Student: How does an antibody grip a surface that mixes lysines and arginines with hydrophobic side chains and exposed backbone?

Tutor: It has to match charges, cover nonpolar patches and satisfy hydrogen-bonding groups all at once. Here the target is large ribosomal subunit protein uL30m from Leotiomycetes. The structures and outcomes are all computed, and none of these binders has been made or tested.

Student: The target sequence is: MSYFRITLMRSGIGLTKRTQGVLKALGLRQRMKTVFYPVTPEVAGQIMKVKELVSVREVDRALTVQELIAERKPDTGFYMEKAVPR

The starting antibody Fv is: VH: QVQLVQSGAEVKKPGSSVKVSCKASGGSFDGDAVSWVRQAPGQGLEWMGWIKPMLGFANYAQKFQGRVIITADESSNTAYMELNSLKSEDTAVYYCAKPPDDDDDDSGDYGDFLMDIWGQGTMVTVSS VL: DIVLTQTPLSLPVSLGDQASISCRSSQSLLDTDGDNYLHWYLQKPGQSPKLLIYKASNRASGVPDRFSGSGSGTDFTLKISRVEAEDLGVYFCSQDLDNNPITFGAGTKLELK

Backbone model:
Amino acid sequence: MSYFRITLMRSGIGLTKRTQGVLKALGLRQRMKTVFYPVTPEVAGQIMKVKELVSVREVDRALTVQELIAERKPDTGFYMEKAVPR
Amino acid sequence: QVQLVQSGAEVKKPGSSVKVSCKASGGSFDGDAVSWVRQAPGQGLEWMGWIKPMLGFANYAQKFQGRVIITADESSNTAYMELNSLKSEDTAVYYCAKPPDDDDDDSGDYGDFLMDIWGQGTMVTVSS
Amino acid sequence: DIVLTQTPLSLPVSLGDQASISCRSSQSLLDTDGDNYLHWYLQKPGQSPKLLIYKASNRASGVPDRFSGSGSGTDFTLKISRVEAEDLGVYFCSQDLDNNPITFGAGTKLELK
């Protein structure tokens, strides 16, 4: 099953109540929030209403909260995995 | 102030189905999820599933997958929960619940699924 | 599914006592927004549940300040500083962390000694 991976890139503050309602339905309450929904015509229709505010790509699974947190860790300039494993 | 008004009590035979309604009065569902929760007599709370009416997307607890159908009609501001193949252990009070209305910009960011506004409950009794 | 374990299951008190109820989660309830998606409800006999505390520590509208929530990650506590008669009933914790089925704790019955 394919999923939309949707990230809110710009705030909906100051936009119409209809637009804010779509963002609420998608669970996109703050910038850089990432959510996952199945690829369906209904979800696609709502995404199109807010396409200027979001980044969307299709993925093969929904990520866990822990996985999303791990993706967002800052790059330190070198990776810890350069160390020889014990 | 949005209120959730549920359909009346039902008595059902084993093997039959029940469909409970939950109408938003004084407002609408908007982008909120509507959850269904049941409670057998003397027991705790059991989440059955939710629907986001705007997305036409429902999610179910594993225990009820295949027996429960949660739907909504945005034009009537009504959500429905249908439970099939009823058994005596399905005797319970069934509740719908939704997040609070956000009529102003107070910053209570509650999340999508918070169960603040509850229906009055619908008793479903399954007996022969 | 995320399991919530409440302790104690029964809490006998006298009016005016401090009460403390624990909820432990089988996995972290901290979301990417930095909030813990753990909520507390009170159900009085014959009534629908009533939200008390949302996101671990925020009191719902109309909830007296004698109720407080604390904790993060997997361990959460609800405290009642001075129990009153209207506080008696069954307390449930609940989690609604994204991409998980919603679950409840088994409940804690707050009752008079």
């Amino acid at each position: 099953m394919s999923y939309f991976r949707i990230t809110l890139m710009r705030s909906g503050i100051g936009l119409t109540k209809r637009t804010q309602g779509v963002l609420k339905a998608l669970g996109l309450r703050q910038r850089m929030k990432t959510v996952f929904y199945p690829v369906t015509p209904e979800v696609a229709g709502q995404i199109m209403k807010v396409k200027e505010l979001v980044s969307v790509r299709e993925v093969d699974r929904a990520l866990t909260v822990q996985e999303l947190i791990a993706e967002r860790k800052p790059d330190t300039g070198f990776y810890m995995e350069k160390a020889v494993p014990r | 102030q949005v209120q959730l008004v549920q359909s009346g009590a039902e008595v059902k035979k084993p093997g039959s189905s029940v469909k409970v309604s939950c109408k938003a009065s004084g407002g609408s569902f908007d982008g909120d999820a509507v959850s269904w929760v049941r409670q057998a007599p003397g027991q705790g709370l059991e989440w059955m599933g939710w629907i986001k009416p705007m997305l036409g997307f429902a999610n179910y607890a594993q225990k009820f997958q295949g027996r429960v159908i949660i739907t909504a009609d945005e034009s009537s501001n009504t959500a429905y929960m249908e439970l099939n193949s009823l058994k005596s252990e399905d005797t319970a009070v069934y509740y719908c619940a939704k997040p609070p209305d956000d009529d102003d910009d107070d910053s209570g960011d509650y999340g999508d699924f918070l169960m603040d506004i509850w229906g009055q409950g619908t008793m479903v009794t399954v007996s022969s | 599914d995320i399991v919530l374990t409440q302790t104690p299951l029964s809490l006998p008190v006298s009016l005016g006592d401090q009460a403390s109820i624990s909820c432990r989660s089988s996995q972290s309830l901290l979301d990417t927004d930095g909030d813990n998606y753990l909520h507390w409800y009170l159900q009085k006999p014959g009534q629908s549940p009533k939200l008390l505390i949302y996101k671990a520590s925020n009191r719902a509208s109309g909830v007296p300040d004698r109720f407080s929530g604390s904790g993060s990650g997997t361990d959460f506590t609800l405290k009642i500083s001075r129990v009153e008669a209207e506080d008696l009933g069954v307390y449930f914790c609940s989690q609604d962390l994204d991409n998980n089925p919603i679950t409840f704790g088994a409940g804690t019955k707050l009752e008079l000694k």

Tutor: Numbering runs sequentially along each chain. Binder residues are marked heavy or light, and the rest belong to the target. Each variant is compared with the parent, the best design so far.

Student: What happens with heavy leucine 55 to lysine plus light serine 28 to aspartate?

Tutor: The variant comes out far behind in the prediction. In the parent, heavy Leu55 in CDR-H2 rests against Ala25, Leu26, Tyr37 and Gln46, while light Ser28 only grazes Gln66. The variant has no reliable pose. A charge may suit that largely nonpolar patch poorly, but neither replacement is isolated.

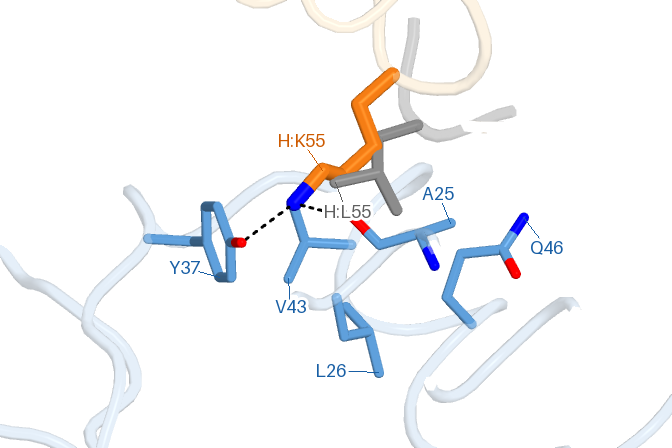
Heavy leucine 55 to lysine near target Ala25, Leu26, Tyr37 and Gln46, with the old side chain gray, the new one orange and target residues blue. Dashes in these pictures mark polar contacts in a single prediction; the text follows the consensus of the predictions, so the two can differ.

Student: And heavy leucine 55 to glutamate with light aspartate 98 to valine?

Tutor: This also falls far behind, with no trustworthy pose. It puts the opposite charge in that patch and removes the acid that paired with Lys33. Either could be costly.

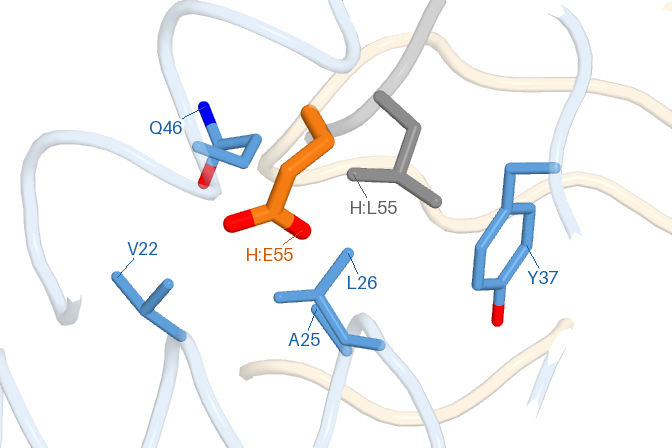
Heavy leucine 55 to glutamate near target Val22, Ala25, Leu26, Tyr37 and Gln46.

Student: What about heavy aspartate 109 to alanine?

Tutor: The prediction is level with the parent. This CDR-H3 aspartate only brushes Arg29 and alanine makes no lasting contact, so there seems little to lose.

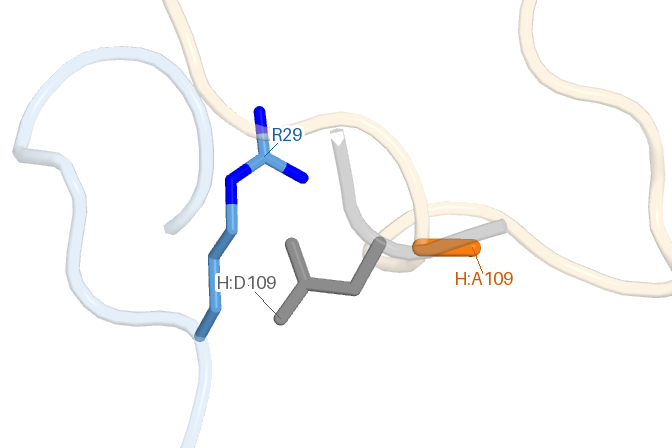
Heavy aspartate 109 to alanine near target Arg29.

Student: Heavy leucine 55 to phenylalanine, alone?

Tutor: It lands far behind, and no dependable pose replaces the leucine's packing. Phenylalanine is nonpolar too, so size or shape probably matters here.

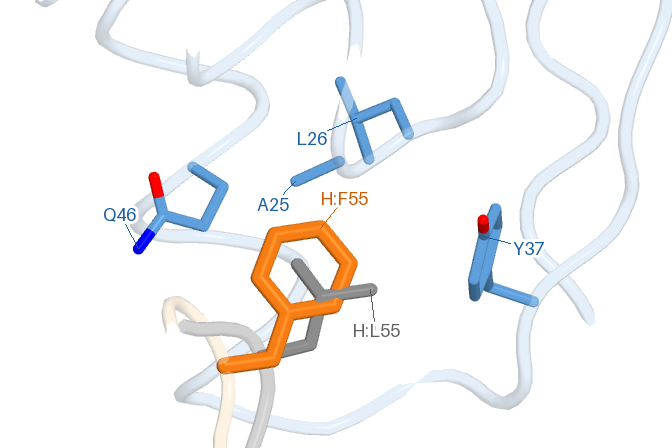
Heavy leucine 55 to phenylalanine near target Ala25, Leu26, Tyr37 and Gln46.

Student: Suppose that replacement comes with heavy glycine 111 to aspartate, light aspartate 31 to asparagine and light asparagine 99 to aspartate?

Tutor: The combination comes out behind. This time heavy Phe55 meets the leucine's neighbours, so the ring can be accommodated. However, heavy 111 loses its backbone hydrogen bond to Arg29, and light 31 its salt bridge to Lys33. Light 99 moves its hydrogen bond from the backbone of Leu63 to that of Val65. The blame cannot be divided.

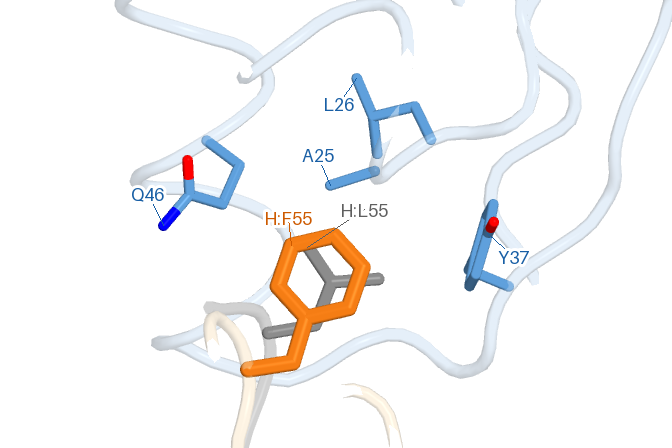
Heavy leucine 55 to phenylalanine beside target Ala25, Leu26, Tyr37 and Gln46.

Student: How about heavy glycine 31 to leucine and heavy glycine 111 to tryptophan?

Tutor: They leave the prediction about even. Heavy Leu31 packs against Gly21, which glycine only skimmed, and heavy Trp111 lies against Lys24 and Arg29. But the backbone bond from heavy 111 to Arg29 goes, as do the salt bridge from heavy Asp112 to Arg29 and the contact of heavy Leu55 with Ala25. Gains and losses may cancel.

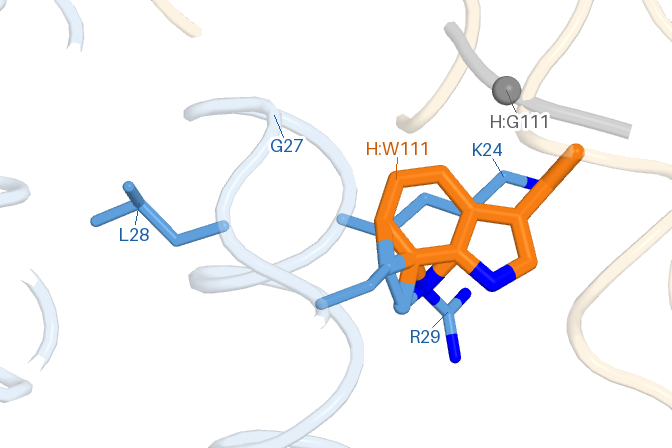
Heavy glycine 111 to tryptophan near target Lys24, Gly27, Leu28 and Arg29, with the old binder overlaid on the new pose.

Student: And heavy glycine 31 to serine?

Tutor: That comes out ahead in the prediction and becomes the parent. Where glycine hardly reached Gly21, Lys24 and Ala25, this CDR-H1 serine nestles against them and hydrogen-bonds to the Gly21 backbone. A small hydroxyl side chain seems well suited to so close an approach to the helix. Light Asp31 also gains contact with Val65.

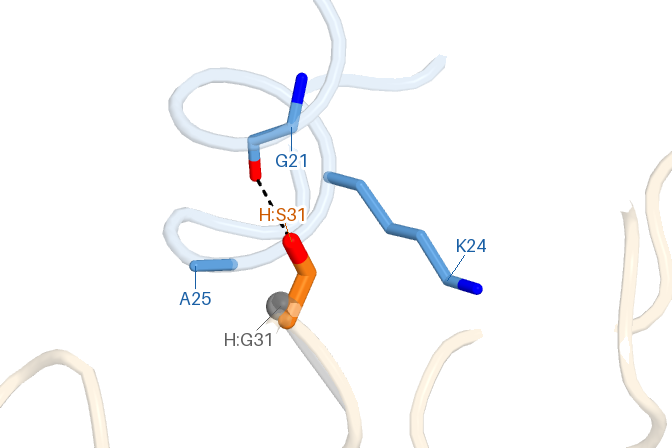
Heavy glycine 31 to serine beside target Gly21, Lys24 and Ala25.

Student: What of heavy aspartate 32 to phenylalanine, heavy aspartate 102 to valine, heavy aspartate 109 to leucine and light leucine 97 to aspartate?

Tutor: Together they drop far behind. Heavy 32 trades its salt bridge with Lys24 for packing, and light 97 now presses a charge against nonpolar Val65. Those are the likeliest costs, since heavy 102 and 109 make little contact before or after.

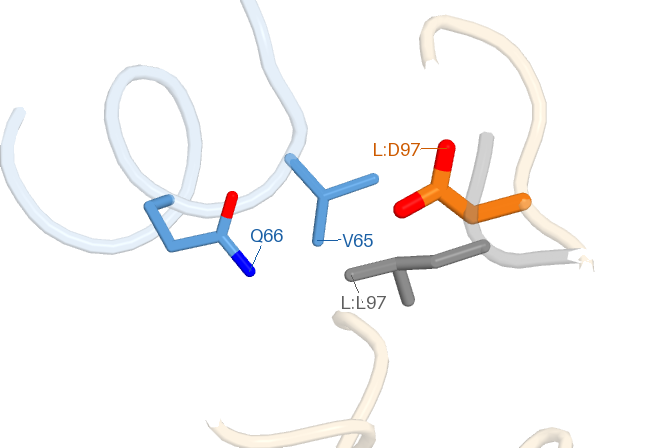
Light leucine 97 to aspartate near target Val65 and Gln66.

Student: Heavy aspartate 104 to tyrosine with light asparagine 99 to glutamine?

Tutor: The pair comes out ahead, giving a new parent. Heavy Asp104 had no stable contact, whereas tyrosine settles among Gly12, Ile13, Gln20, Leu23 and Arg29 and hydrogen-bonds to the Leu28 backbone. Light 99 exchanges its bond to Leu63 for packing against Phe36.

The contacts around them change too. Arg29 now engages heavy Asp102, Asp103 and the Tyr104 backbone instead of heavy Gly111 and Asp112. Heavy Asp105 bonds to the Gly14 backbone, and light Asp31 loses its salt bridge. The tyrosine, offering both a ring and a hydroxyl, looks important, though the credit is shared.

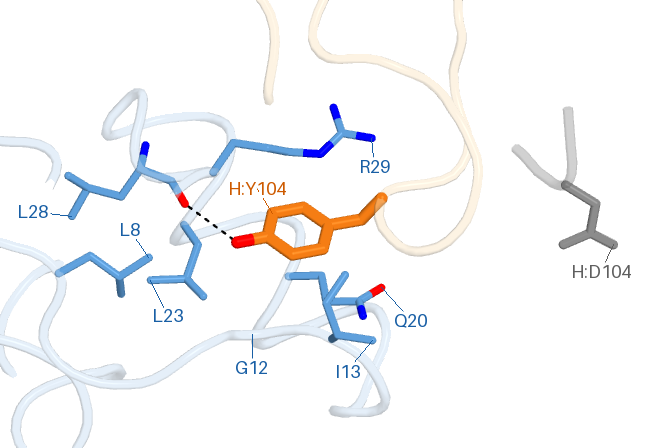
Heavy aspartate 104 to tyrosine among target Gly12, Ile13, Gln20, Leu23, Leu28 and Arg29, with the old binder overlaid on the new pose.

Student: What about heavy glycine 56 to arginine, heavy phenylalanine 57 to tyrosine, heavy phenylalanine 113 to leucine and light aspartate 98 to serine?

Tutor: The prediction puts this variant ahead, and it takes over as parent. Heavy Arg56 reaches Glu42, where glycine made no steady contact. Their charges are complementary, although the modelled contact is only packing. Heavy 57 stays against Tyr37 and Pro38, heavy 113 stays clear of the target, and light 98 is marginal either way. Light Asp31 regains Lys33, while heavy Met54 and Asp103 lose backbone hydrogen bonds. No single replacement can claim the gain.

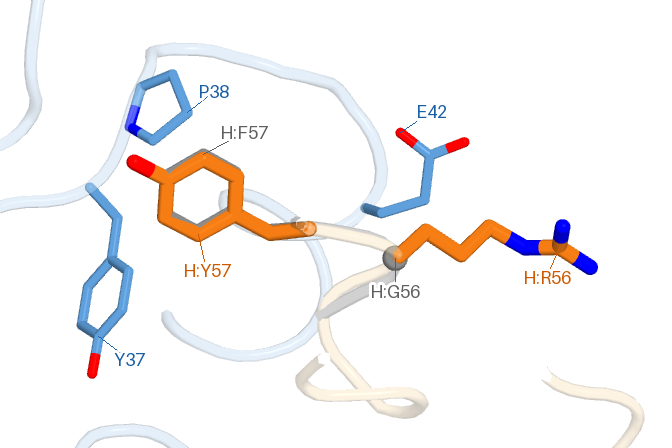
Heavy phenylalanine 57 to tyrosine and heavy glycine 56 to arginine beside target Tyr37, Pro38 and Glu42.

Student: Heavy lysine 52 to isoleucine with heavy tyrosine 57 to threonine?

Tutor: These finish far behind. Isoleucine packs against Lys24 and Ala25 but cannot make the lysine's hydrogen bonds to Tyr37 and the Ala25 backbone. Threonine gives up the ring's contact with Tyr37 and Pro38. The pose shifts, and heavy Ser31 and Met54 leave Gly21, suggesting that one or both original residues hold the loop in position.

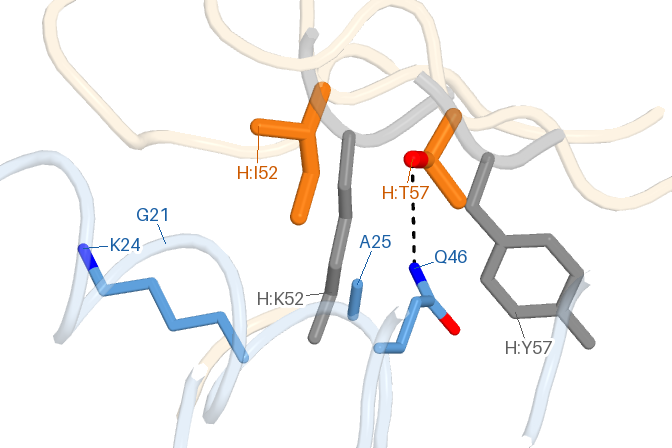
Heavy lysine 52 to isoleucine and heavy tyrosine 57 to threonine near target Gly21, Lys24, Ala25 and Gln46, with the old binder overlaid on the new pose.

Student: And heavy aspartate 109 to glutamine?

Tutor: It roughly ties with the parent. The aspartate now lies against Arg29 and glutamine loses that contact, which appears dispensable.

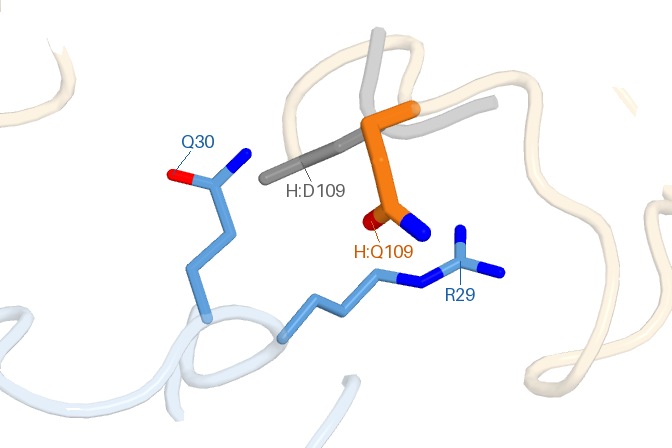
Heavy aspartate 109 to glutamine near target Arg29 and Gln30.

Student: Heavy leucine 55 to arginine with light aspartate 31 to serine?

Tutor: This one trails far behind. Arginine keeps contact with Leu26 and Tyr37 and bonds to the Ala25 backbone, but heavy Lys52 loses its own bond there, and heavy Ser31 its bond to Gly21. Light 31 forfeits the Lys33 salt bridge. The new bond may simply displace an old one while bringing charge into a nonpolar patch.

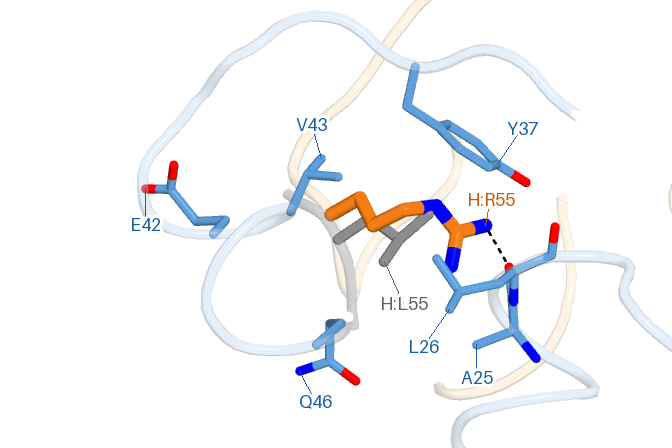
Heavy leucine 55 to arginine near target Ala25, Leu26, Tyr37, Glu42, Val43 and Gln46.

Student: What does heavy tyrosine 57 to leucine do?

Tutor: The prediction hardly moves. Leucine covers Tyr37 and Pro38 as tyrosine did, so nonpolar bulk seems sufficient without a ring.

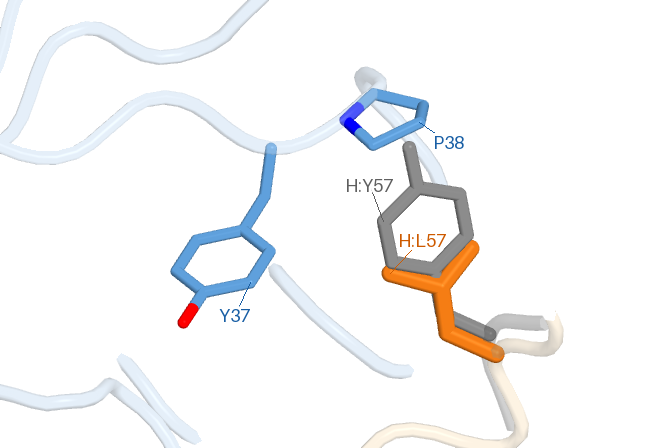
Heavy tyrosine 57 to leucine beside target Tyr37 and Pro38.

Student: And heavy serine 107 to tryptophan?

Tutor: It comes out about level. Serine only grazed Arg29, while tryptophan spreads over Lys24, Gly27, Leu28 and Arg29. The contacts do not explain why that brings no gain.

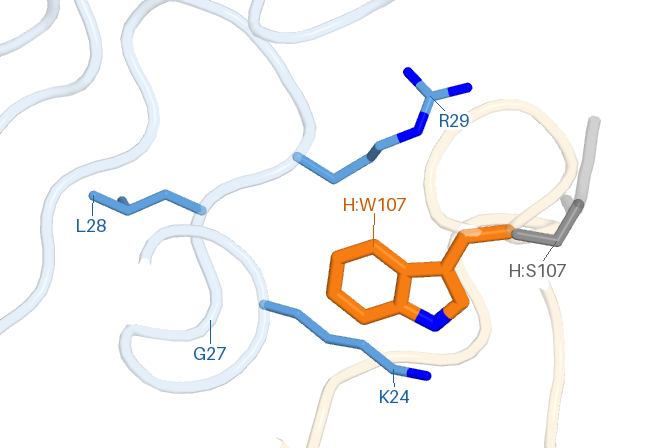
Heavy serine 107 to tryptophan beside target Lys24, Gly27, Leu28 and Arg29.

Student: Which design is best overall?

Tutor: The current parent, which is far ahead of the start in the prediction and has a confidently modelled interface. It carries heavy Ser31, Arg56, Tyr57, Tyr104 and Leu113, plus light Ser98 and Gln99.

Its sequence is: VH: QVQLVQSGAEVKKPGSSVKVSCKASGGSFDSDAVSWVRQAPGQGLEWMGWIKPMLRYANYAQKFQGRVIITADESSNTAYMELNSLKSEDTAVYYCAKPPDDDYDDSGDYGDLLMDIWGQGTMVTVSS VL: DIVLTQTPLSLPVSLGDQASISCRSSQSLLDTDGDNYLHWYLQKPGQSPKLLIYKASNRASGVPDRFSGSGSGTDFTLKISRVEAEDLGVYFCSQDLSQNPITFGAGTKLELK

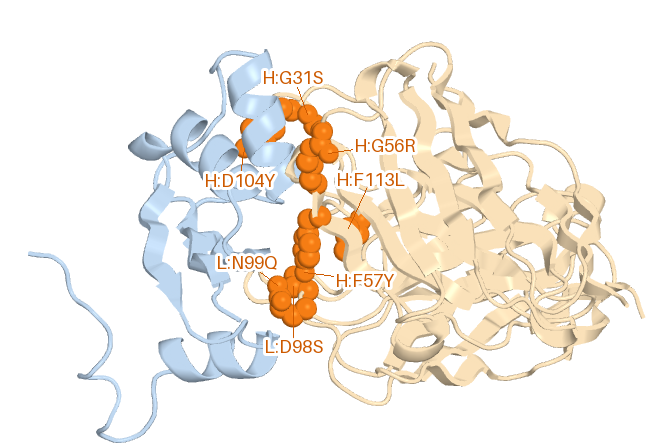
The whole final complex, with the target pale blue, the binder pale orange and side chains that differ from the start as orange spheres.

Student: So what does this target want from a binder?

Tutor: Along the helix from Gly21 to Leu26, the predictions favor a small hydrogen-bond donor at heavy 31, an acid at heavy 32 for Lys24, lysine at heavy 52, and nonpolar packing from heavy Met54 and Leu55. Heavy 57 suits a sizeable hydrophobic side chain over Tyr37 and Pro38. The favored design also has heavy Tyr104 near Ile13 and Leu23, heavy Arg56 by Glu42, light Asp31 paired with Lys33, light Leu97 on Val65 and light Gln99 on Phe36. Support for many of these comes only from combined replacements.

The predictions argue against charge or phenylalanine at heavy 55, and against trading salt bridges and hydrogen bonds for packing alone. Heavy 109 is tolerant, and extra bulk at heavy 107 earns no predicted benefit.